# Side-chain swaps in a minibinder for an HPF1 family protein

The target, an HPF1 family protein from an unclassified Okeania, poses a problem of mixed chemistry. Its site sets helical leucines beside a loop rich in aromatic and charged residues, so a binder has to cover greasy surface while accommodating groups that need water or a polar partner. The starting design is a minibinder of 66 residues.

Target sequence, possibly one domain of the protein: MENFADIQSLLKGYYNVDFPTSIFQLADFLQNYPEEELKIDLGTVRVSPSGLLSLILNPKLLTENFKKLALLHFRYYRDLPEFFTYLHGDCDGLHWGLLLDDPSVGFRGAASYYNNDGDEITVYSSIFSALIDRCKEELEYCDECLVDFPEDEDEDYLETKSIINRIINRFLERIQDYIGKNSIEIVEN

Starting binder: GLSFEELVEKIKKELLKYGIDLPDEVVEYVLSVYIKTEDDPNITEEEFFQEVVNAIVEIYRYFGLI

Co-folded model of the target and the binder:
């Protein structure tokens, strides 16, 4: 972890809350990910670092002027105040956030919802549970396409889906390796 | 409808009624994120204005700033 204790102290100064170790573990995972593959792998599961995670990955953004923006940073207009965005998707306002239970109790896991649809919030036990779920969802879709297509139809489409499947499995494996090495507890949704 | 600048000023004026004084660049940033979720077919311009104001007010109340 590169200066995460200092970054936590800065964030505490702006938000007056202690953010969970898990968001710093996600930042650590991404910072140590093979540079050439990171953008491809995140793009394949259609997520982008944003909000809180972007601040941790680029702490130069934590300037004196940022304090007036801090509580409003990267929020969707249907967000509850206790929702702190850290990833966004690519459609219908899909995004993920940390849920603050009570400032005296702390954070309670992660959640996601589609801002544009007003859909119910999906709650996850952790940031890593949410990321794994995203990977599995995309993998399930690709697996359905591979099973349902006749072998001799649109071979370019099937090859593309096969490549996507391999990339998602690689990303998922690396997430699970990180979880194992850091003894991170995961409860499936 | 309102231009982007007119929307910013309308939001700032409404927020002042709650004791919230935000610089232009902060309101512009908030709108840029909300507009980036863009093309929400289920919201009118007036509803969007009200949701933005309400969201900011609720955040400030939650953190005890008002």
């Amino acid at each position: 972890m590169e200066n995460f204790a200092d970054i936590q102290s800065l964030l505490k100064g702006y938000y007056n809350v202690d953010f969970p170790t898990s968001i710093f573990q996600l930042a650590d995972f991404l910072q140590n990910y093979p540079e050439e593959e990171l953008k491809i792998d995140l793009g394949t599961v259609r997520v982008s670092p944003s909000g809180l995670l972007s601040l941790i990955l680029n702490p130069k953004l934590l300037t004196e002027n940022f304090k007036k923006l801090a509580l409003l940073h990267f929020r969707y207009y249907r967000d509850l105040p206790e929702f702190f965005t850290y990833l966004h998707g690519d459609c219908d306002g899909l995004h993920w956030g940390l849920l603050l239970d009570d400032p005296s109790v702390g954070f309670r896991g992660a959640a996601s919802y589609y801002n544009n649809d007003g859909d119910e919030i999906t709650v996850y036990s952790s940031i890593f549970s949410a990321l794994i779920d995203r990977c599995k969802e995309e993998l399930e879709y690709c697996d359905e396409c591979l099973v349902d297509f006749p072998e001799d139809e649109d071979e370019d489409y099937l090859e593309t889906k096969s490549i996507i499947n391999r990339i998602i499995n690689r990303f998922l494996e690396r997430i699970q390796d990180y979880i194992g090495k850091n003894s991170i507890e995961i409860v499936e949704n | 409808g309102l231009s982007f600048e007119e929307l910013v000023e309308k939001i700032k004026k409404e927020l002042l009624k709650y004791g919230i004084d935000l610089p232009d660049e902060v309101v512009e940033y908030v709108l840029s994120v909300y507009i980036k979720t863009e093309d929400d077919p289920n919201i009118t311009e007036e509803e969007f204005f009200q949701e933005v104001v309400n969201a900011i007010v609720e955040i400030y109340r939650y953190f005890g700033l008002i």

All structures and outcomes here come from computational prediction, and real binding may differ. Each candidate is built on the best design so far and compared with it. Swaps always refer to the binder.

## Y29V + I56R

Y29V + I56R is expected to lower affinity for the target. In the starting binder, Y29 on helix 2 lies against target L69 and H73 and hydrogen-bonds to H73 and the F74 backbone, while I56 on helix 3 meets target L72. The candidate cannot be placed reliably, so its contacts are unknown. Losing the tyrosine's bonds or putting a charge beside a leucine could each be costly.

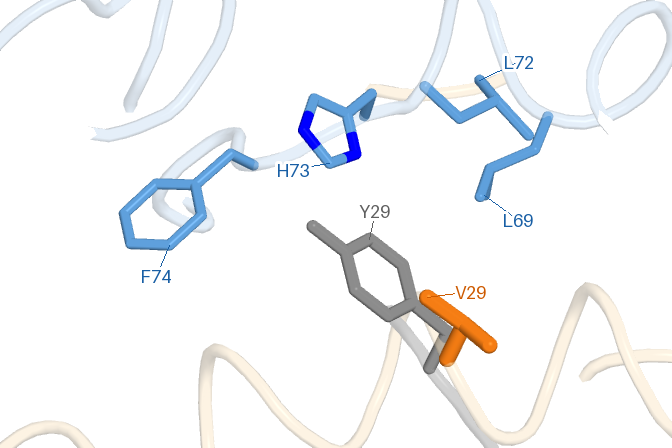
Y29V near target L69, L72, H73 and F74, with the old side chain in gray, the new one in orange and target residues in blue. Throughout, dashed lines are the polar contacts of just the one model drawn; a bond that most other predictions lack is treated as absent in the text.

## E38L + E58R

The E38L + E58R candidate may well bind far more tightly than the best design so far. Binder E38, in a loop, only grazes target N116, whereas leucine rests against target Y77. On helix 3, arginine settles onto target P81, which E58 hardly reaches. Binder T37 gains hydrogen bonds to target N115 and the Y77 backbone, although binder D40 loses its bond to Y77. Better coverage of the two rings plausibly helps, but the credit cannot be divided. Both swaps are carried forward.

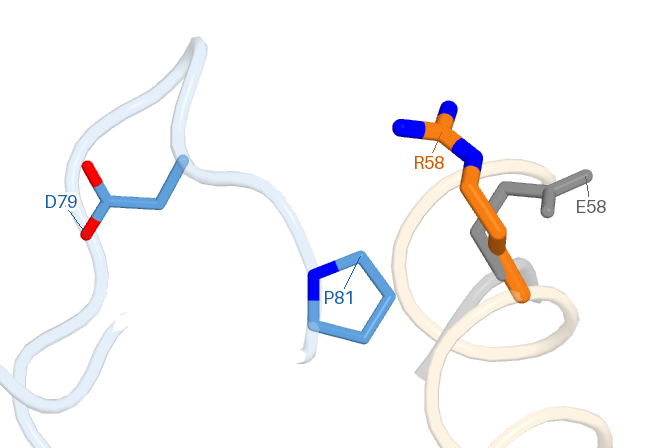
E58R with target D79 and P81.

## Y34F + I56A

For Y34F + I56A, the prediction is weaker affinity. Without its hydroxyl, binder residue 34 on helix 2 keeps contact with target Y77 but loses R75. Alanine at 56 is almost too short to reach target L72. Both swaps strip atoms from the interface, and either may explain the decline.

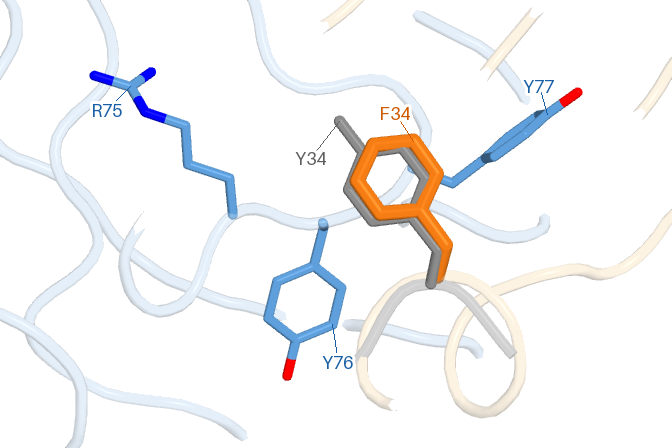
Y34F with target R75, Y76 and Y77.

## Y29E + E51Y

Provided Y29E + E51Y is present, the binder's hold is predicted to tighten. Glutamate at 29 keeps target L69 but gives up H73 and F74, so the tyrosine's contacts there appear dispensable. On helix 3, Y51 lies against target Y77 as the glutamate did, and adds a hydrogen bond to its backbone. That is the visible gain, though its effect is not isolated. This pair joins the best design so far.

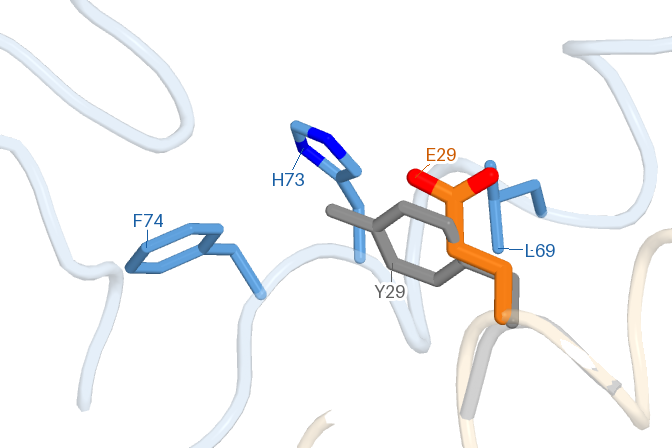
Y29E with target L69, H73 and F74.

## P23Y + V30M

With P23Y + V30M, the modelled hold loosens. Binder P23, in the loop before helix 2, sits against target K68, which tyrosine only brushes. On helix 2, methionine at 30 touches target L72 just as valine does. Losing the proline's fit and rigidity may matter, and the longer methionine finds no new partner to compensate.

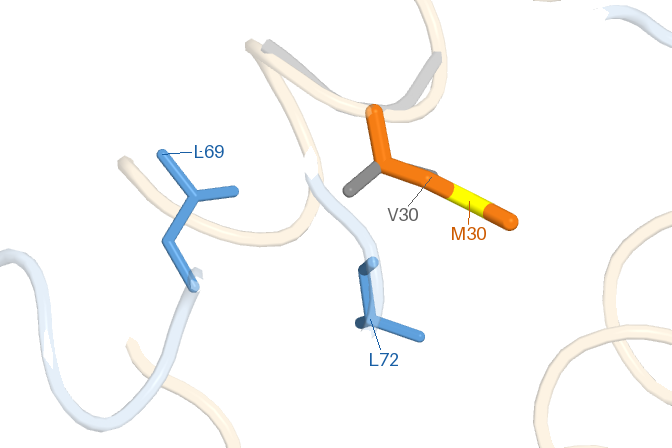
V30M with target L69 and L72.

## D39R + I56R

Given D39R + I56R, the candidate is expected to fall far short of the best design so far. Binder loop residue D39 forms a salt bridge with target R78 and touches N116. Arginine would put like charges together there, while R56 again brings charge to target L72. No dependable complex emerges, so both explanations are inferences from the earlier structure.

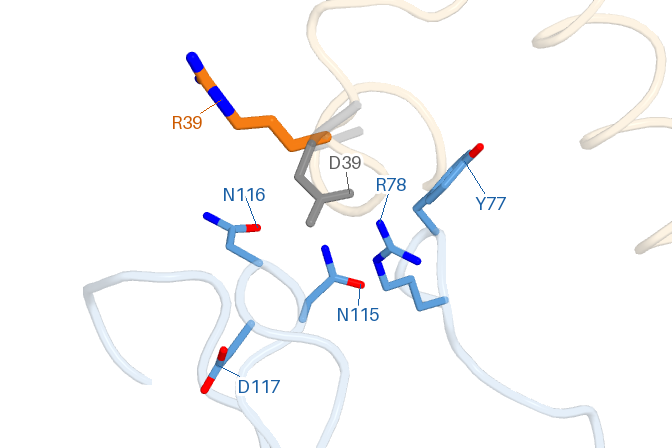
D39R laid onto the earlier design's pose, with target Y77, R78, N115, N116 and D117.

## D21Q + D39N

D21Q + D39N is expected to leave affinity about intact. Binder loop residue 21 hydrogen-bonds to target K68 through its backbone, which glutamine preserves. N39 trades the salt bridge for hydrogen bonds to target R78 and the N115 backbone. A neutral polar group seems an adequate substitute for the charge, but neither swap is kept.

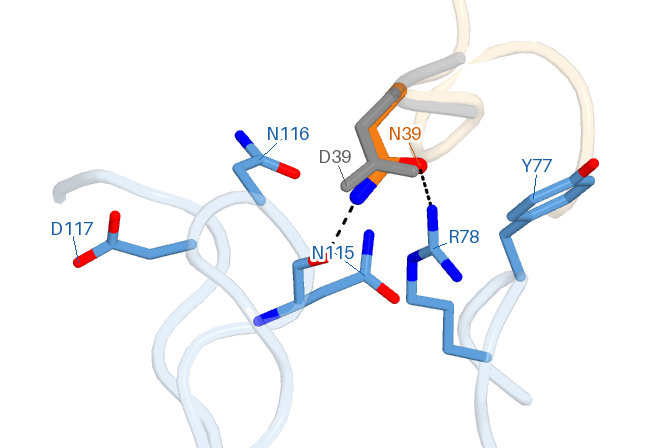
D39N with target Y77, R78, N115, N116 and D117.

## E25K + L38K

The E25K + L38K candidate may well bind about as tightly as the best design so far. Binder E25, on helix 2, scarcely meets target N65, and lysine finds no lasting partner. K38 still leans on target Y77, probably because its hydrocarbon stem can stand in for leucine. Nearby, binder D39 exchanges its salt bridge with target R78 for a backbone hydrogen bond.

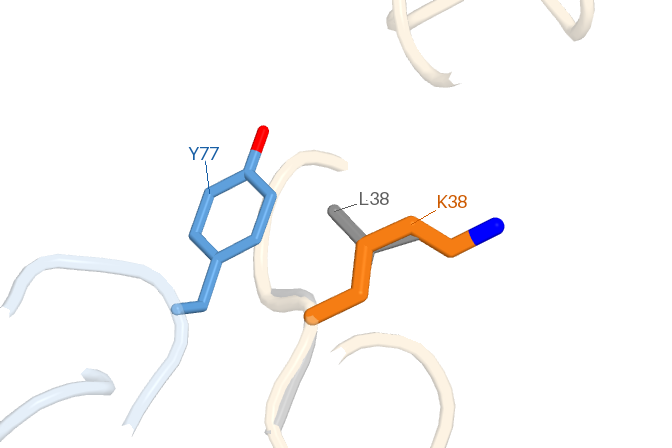
L38K with target Y77.

## V26I + I59E

The prediction for V26I + I59E is much weaker affinity. Binder V26 on helix 2 contacts target K68 and L69, and I59 on helix 3 nestles among target L71, L72, R75 and P81. The candidate has no trustworthy placement. Burying a carboxylate in that largely nonpolar hollow looks more disruptive than adding a carbon at 26, though the two are not separated.

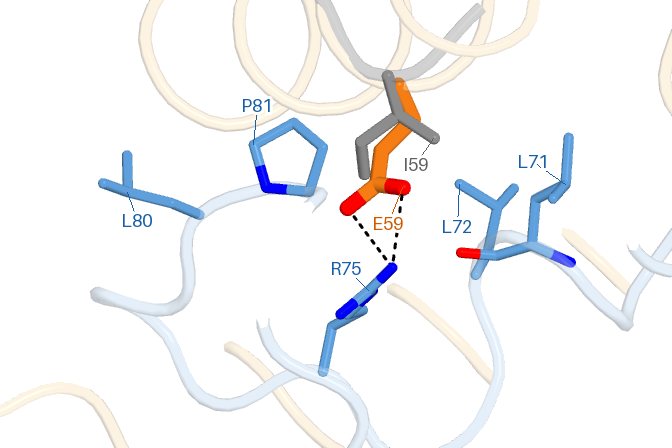
I59E with target L71, L72, R75, L80 and P81.

## E25D + I59L

Once E25D + I59L is in place, the hold is predicted to loosen. Aspartate at 25 loses only a marginal contact with target N65. Leucine at 59 keeps all of isoleucine's partners, and binder L22 even gains target L72. The contacts do not explain this result; the branching of isoleucine may simply fit better.

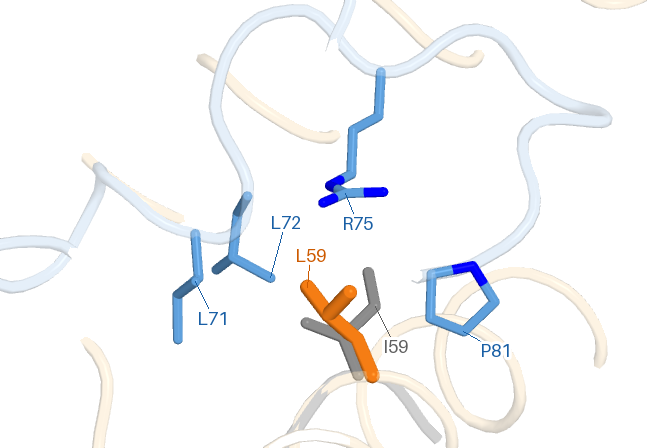
I59L with target L71, L72, R75 and P81.

## L22D + I59N

With L22D + I59N, the computed hold loosens greatly. Binder loop residue L22 normally lies along target K68, and I59 fills the hollow beside target L71 and L72. With both made polar, the binding arrangement is too uncertain to read. Water is costly to strip from aspartate and asparagine, which could disfavor either swap.

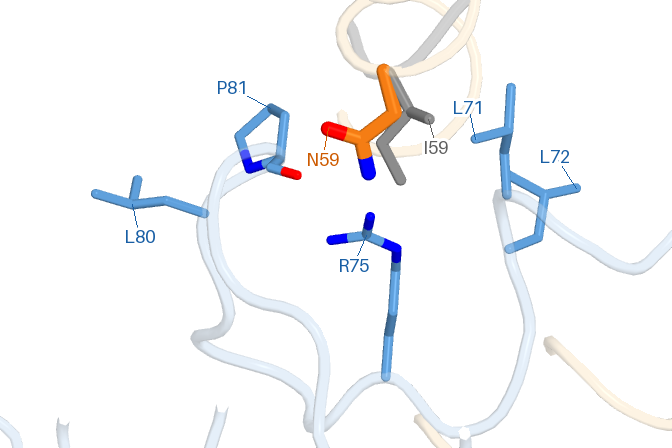
I59N laid onto the earlier design's pose, with target L71, L72, R75, L80 and P81.

## V33N + Y62R

Given V33N + Y62R, the candidate is expected to roughly equal the best design so far. On helix 2, asparagine at 33 only skims target F74 and R75, where valine rests on F74. On helix 3, R62 gives up the tyrosine's contacts with target L100 and P103, but keeps P81, forms a salt bridge with E82 and hydrogen-bonds to the D101 backbone. Polar gains may offset the lost packing.

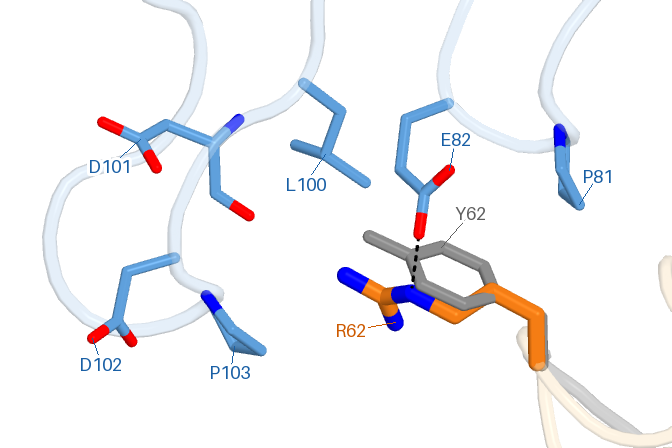
Y62R with target P81, E82, L100, D101, D102 and P103.

## V26E + V33Q

V26E + V33Q is expected to lower affinity sharply. Glutamate at 26 stays against target L69 but loses K68, despite their opposite charges. Glutamine at 33 retains target F74. Since the earlier candidate tolerates an amide at 33, suspicion falls mainly on the charge at 26, pressed against a leucine.

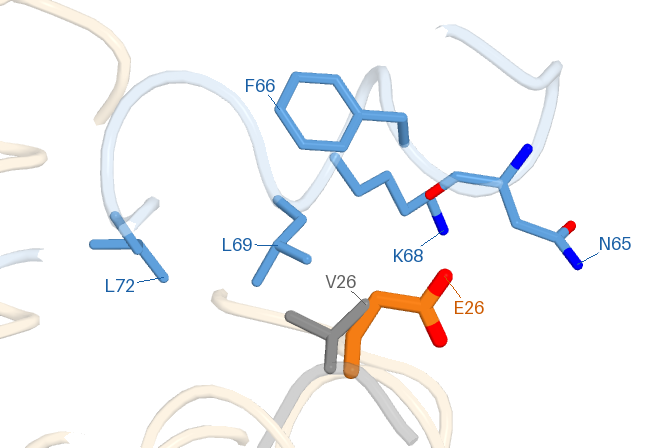
V26E with target N65, F66, K68, L69 and L72.

## Y51H + I59E

The Y51H + I59E candidate may well bind far less tightly than the best design so far. Histidine preserves the tyrosine's contact and backbone hydrogen bond with target Y77. E59 forms a salt bridge with target R75 but loses L71. Both candidates carrying I59E fare very poorly, suggesting that this ion pair cannot repay the cost of burying the acid.

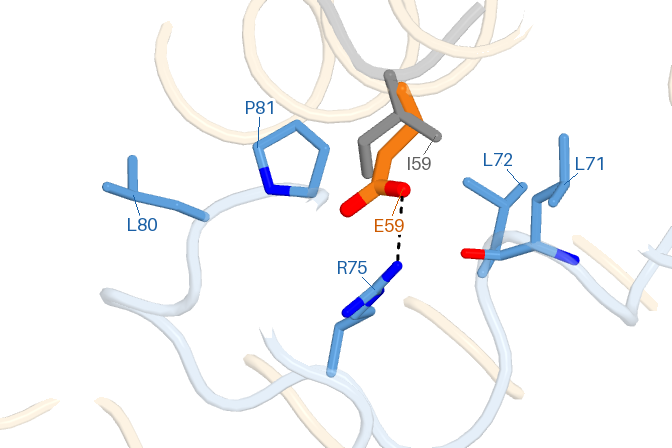
I59E with target L71, L72, R75, L80 and P81.

## L22F + I56D

For L22F + I56D, predicted affinity drops steeply. Phenylalanine at 22 reaches target L72 as well as K68, while binder P23 loses K68 and binder Y34 loses target R75. D56 still touches target L72, but a leucine offers its charge nothing. The aspartate is the likelier cause, consistent with the other replacements of I56, though the bulky ring may also disturb the fit.

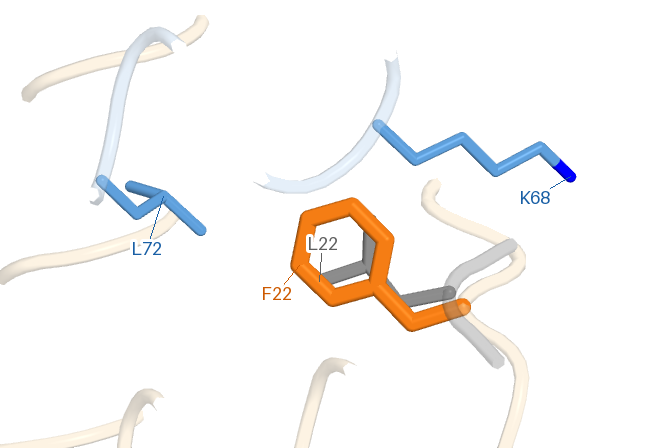
L22F with target K68 and L72.

## D21N + E29N

Provided D21N + E29N is present, the predicted hold stays about the same. Binder N21 keeps the backbone hydrogen bond to target K68, and N29 touches target L69 as glutamate does. Neither position appears to depend on its negative charge.

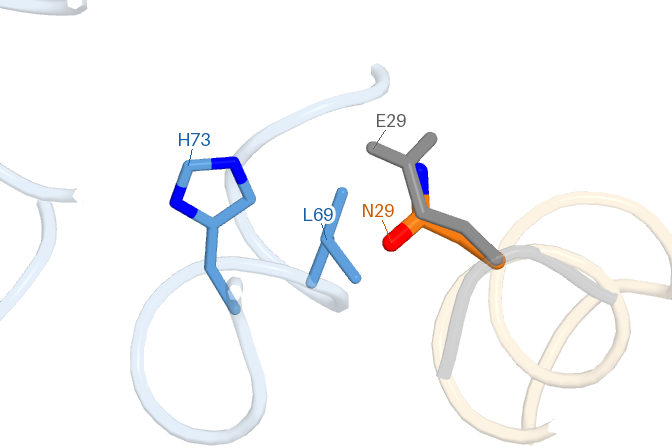
E29N with target L69 and H73.

## V33M + D39S

With V33M + D39S, the modelled hold tightens. Methionine extends binder position 33 from target F74 to R75 and Y76, its flexible chain seemingly suited to this aromatic stretch. Serine gives up the salt bridge but hydrogen-bonds to target R78 through both side chain and backbone, bonds to the N115 backbone and stays against N116. Binder D40 also comes to rest on target Y77. Either swap could drive the gain, and both are carried forward.

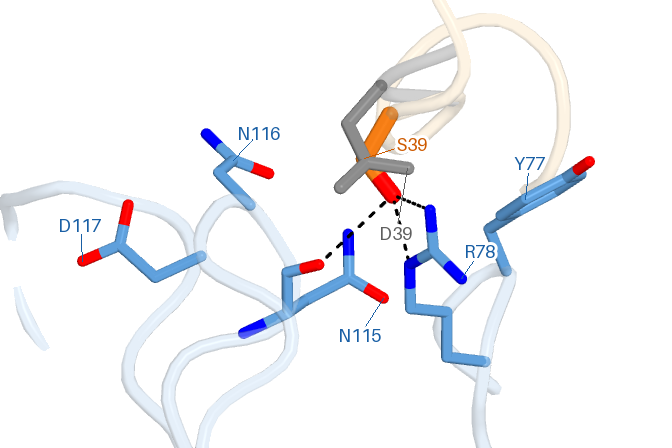
D39S with target Y77, R78, N115, N116 and D117.

## Y51K + F63Y

Given Y51K + F63Y, the candidate is expected to bind about as well as the best design so far. K51 remains against target Y77 but loses the backbone hydrogen bond. On helix 3, Y63 keeps the phenylalanine's contacts with target L71, F84 and L100, and adds contact with P81 and a hydrogen bond to its backbone. Loss and gain may cancel, and neither swap is kept.

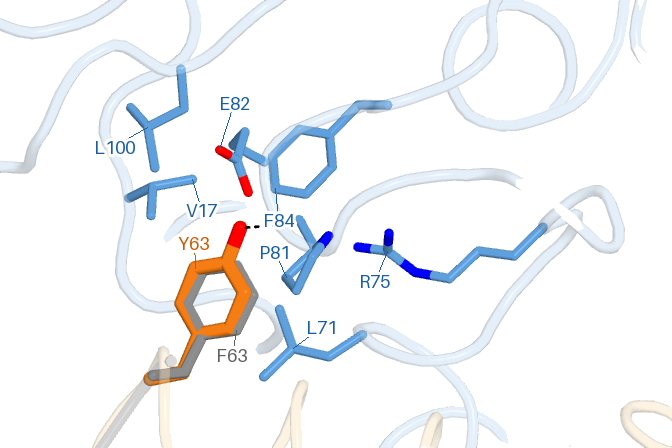
F63Y with target V17, L71, R75, P81, E82, F84 and L100.

## The resulting design

The best design overall carries Y29E + V33M + E38L + D39S + E51Y + E58R. It is predicted to bind far better than the start, with a confidently modelled interface.

Final binder: GLSFEELVEKIKKELLKYGIDLPDEVVEEVLSMYIKTLSDPNITEEEFFQYVVNAIVRIYRYFGLI

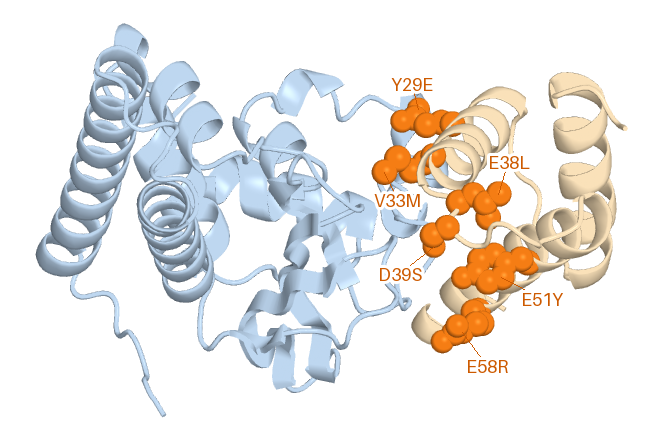
The whole final complex, with the target in pale blue, the binder in pale orange and side chains that differ from the start as orange spheres.

## What the predictions favor

The predictions favor a nonpolar center over target L69, L71 and L72, supplied by binder V26, V30, I56 and I59, with an aromatic ring at 63 reaching target F84 and L100. Isoleucine is the safest choice at 56 and 59: every candidate that replaces either does worse, although always alongside a second swap.

Along the target's loop, they favor side chains that cover rings: methionine at binder 33 across target F74 to Y76, leucine or lysine at 38 and tyrosine at 51 against target Y77, and arginine at 58 over target P81. Binder 39 suits a small hydrogen-bonding residue facing target R78 and N115, with no need for a salt bridge. Binder 21 and 29 accept acids or amides, and 62 appears to accept tyrosine or arginine.

The changes to avoid are charge at binder 26, 56 or 59, even where a salt bridge is possible, and probably arginine at 39 or the loss of P23 or Y34.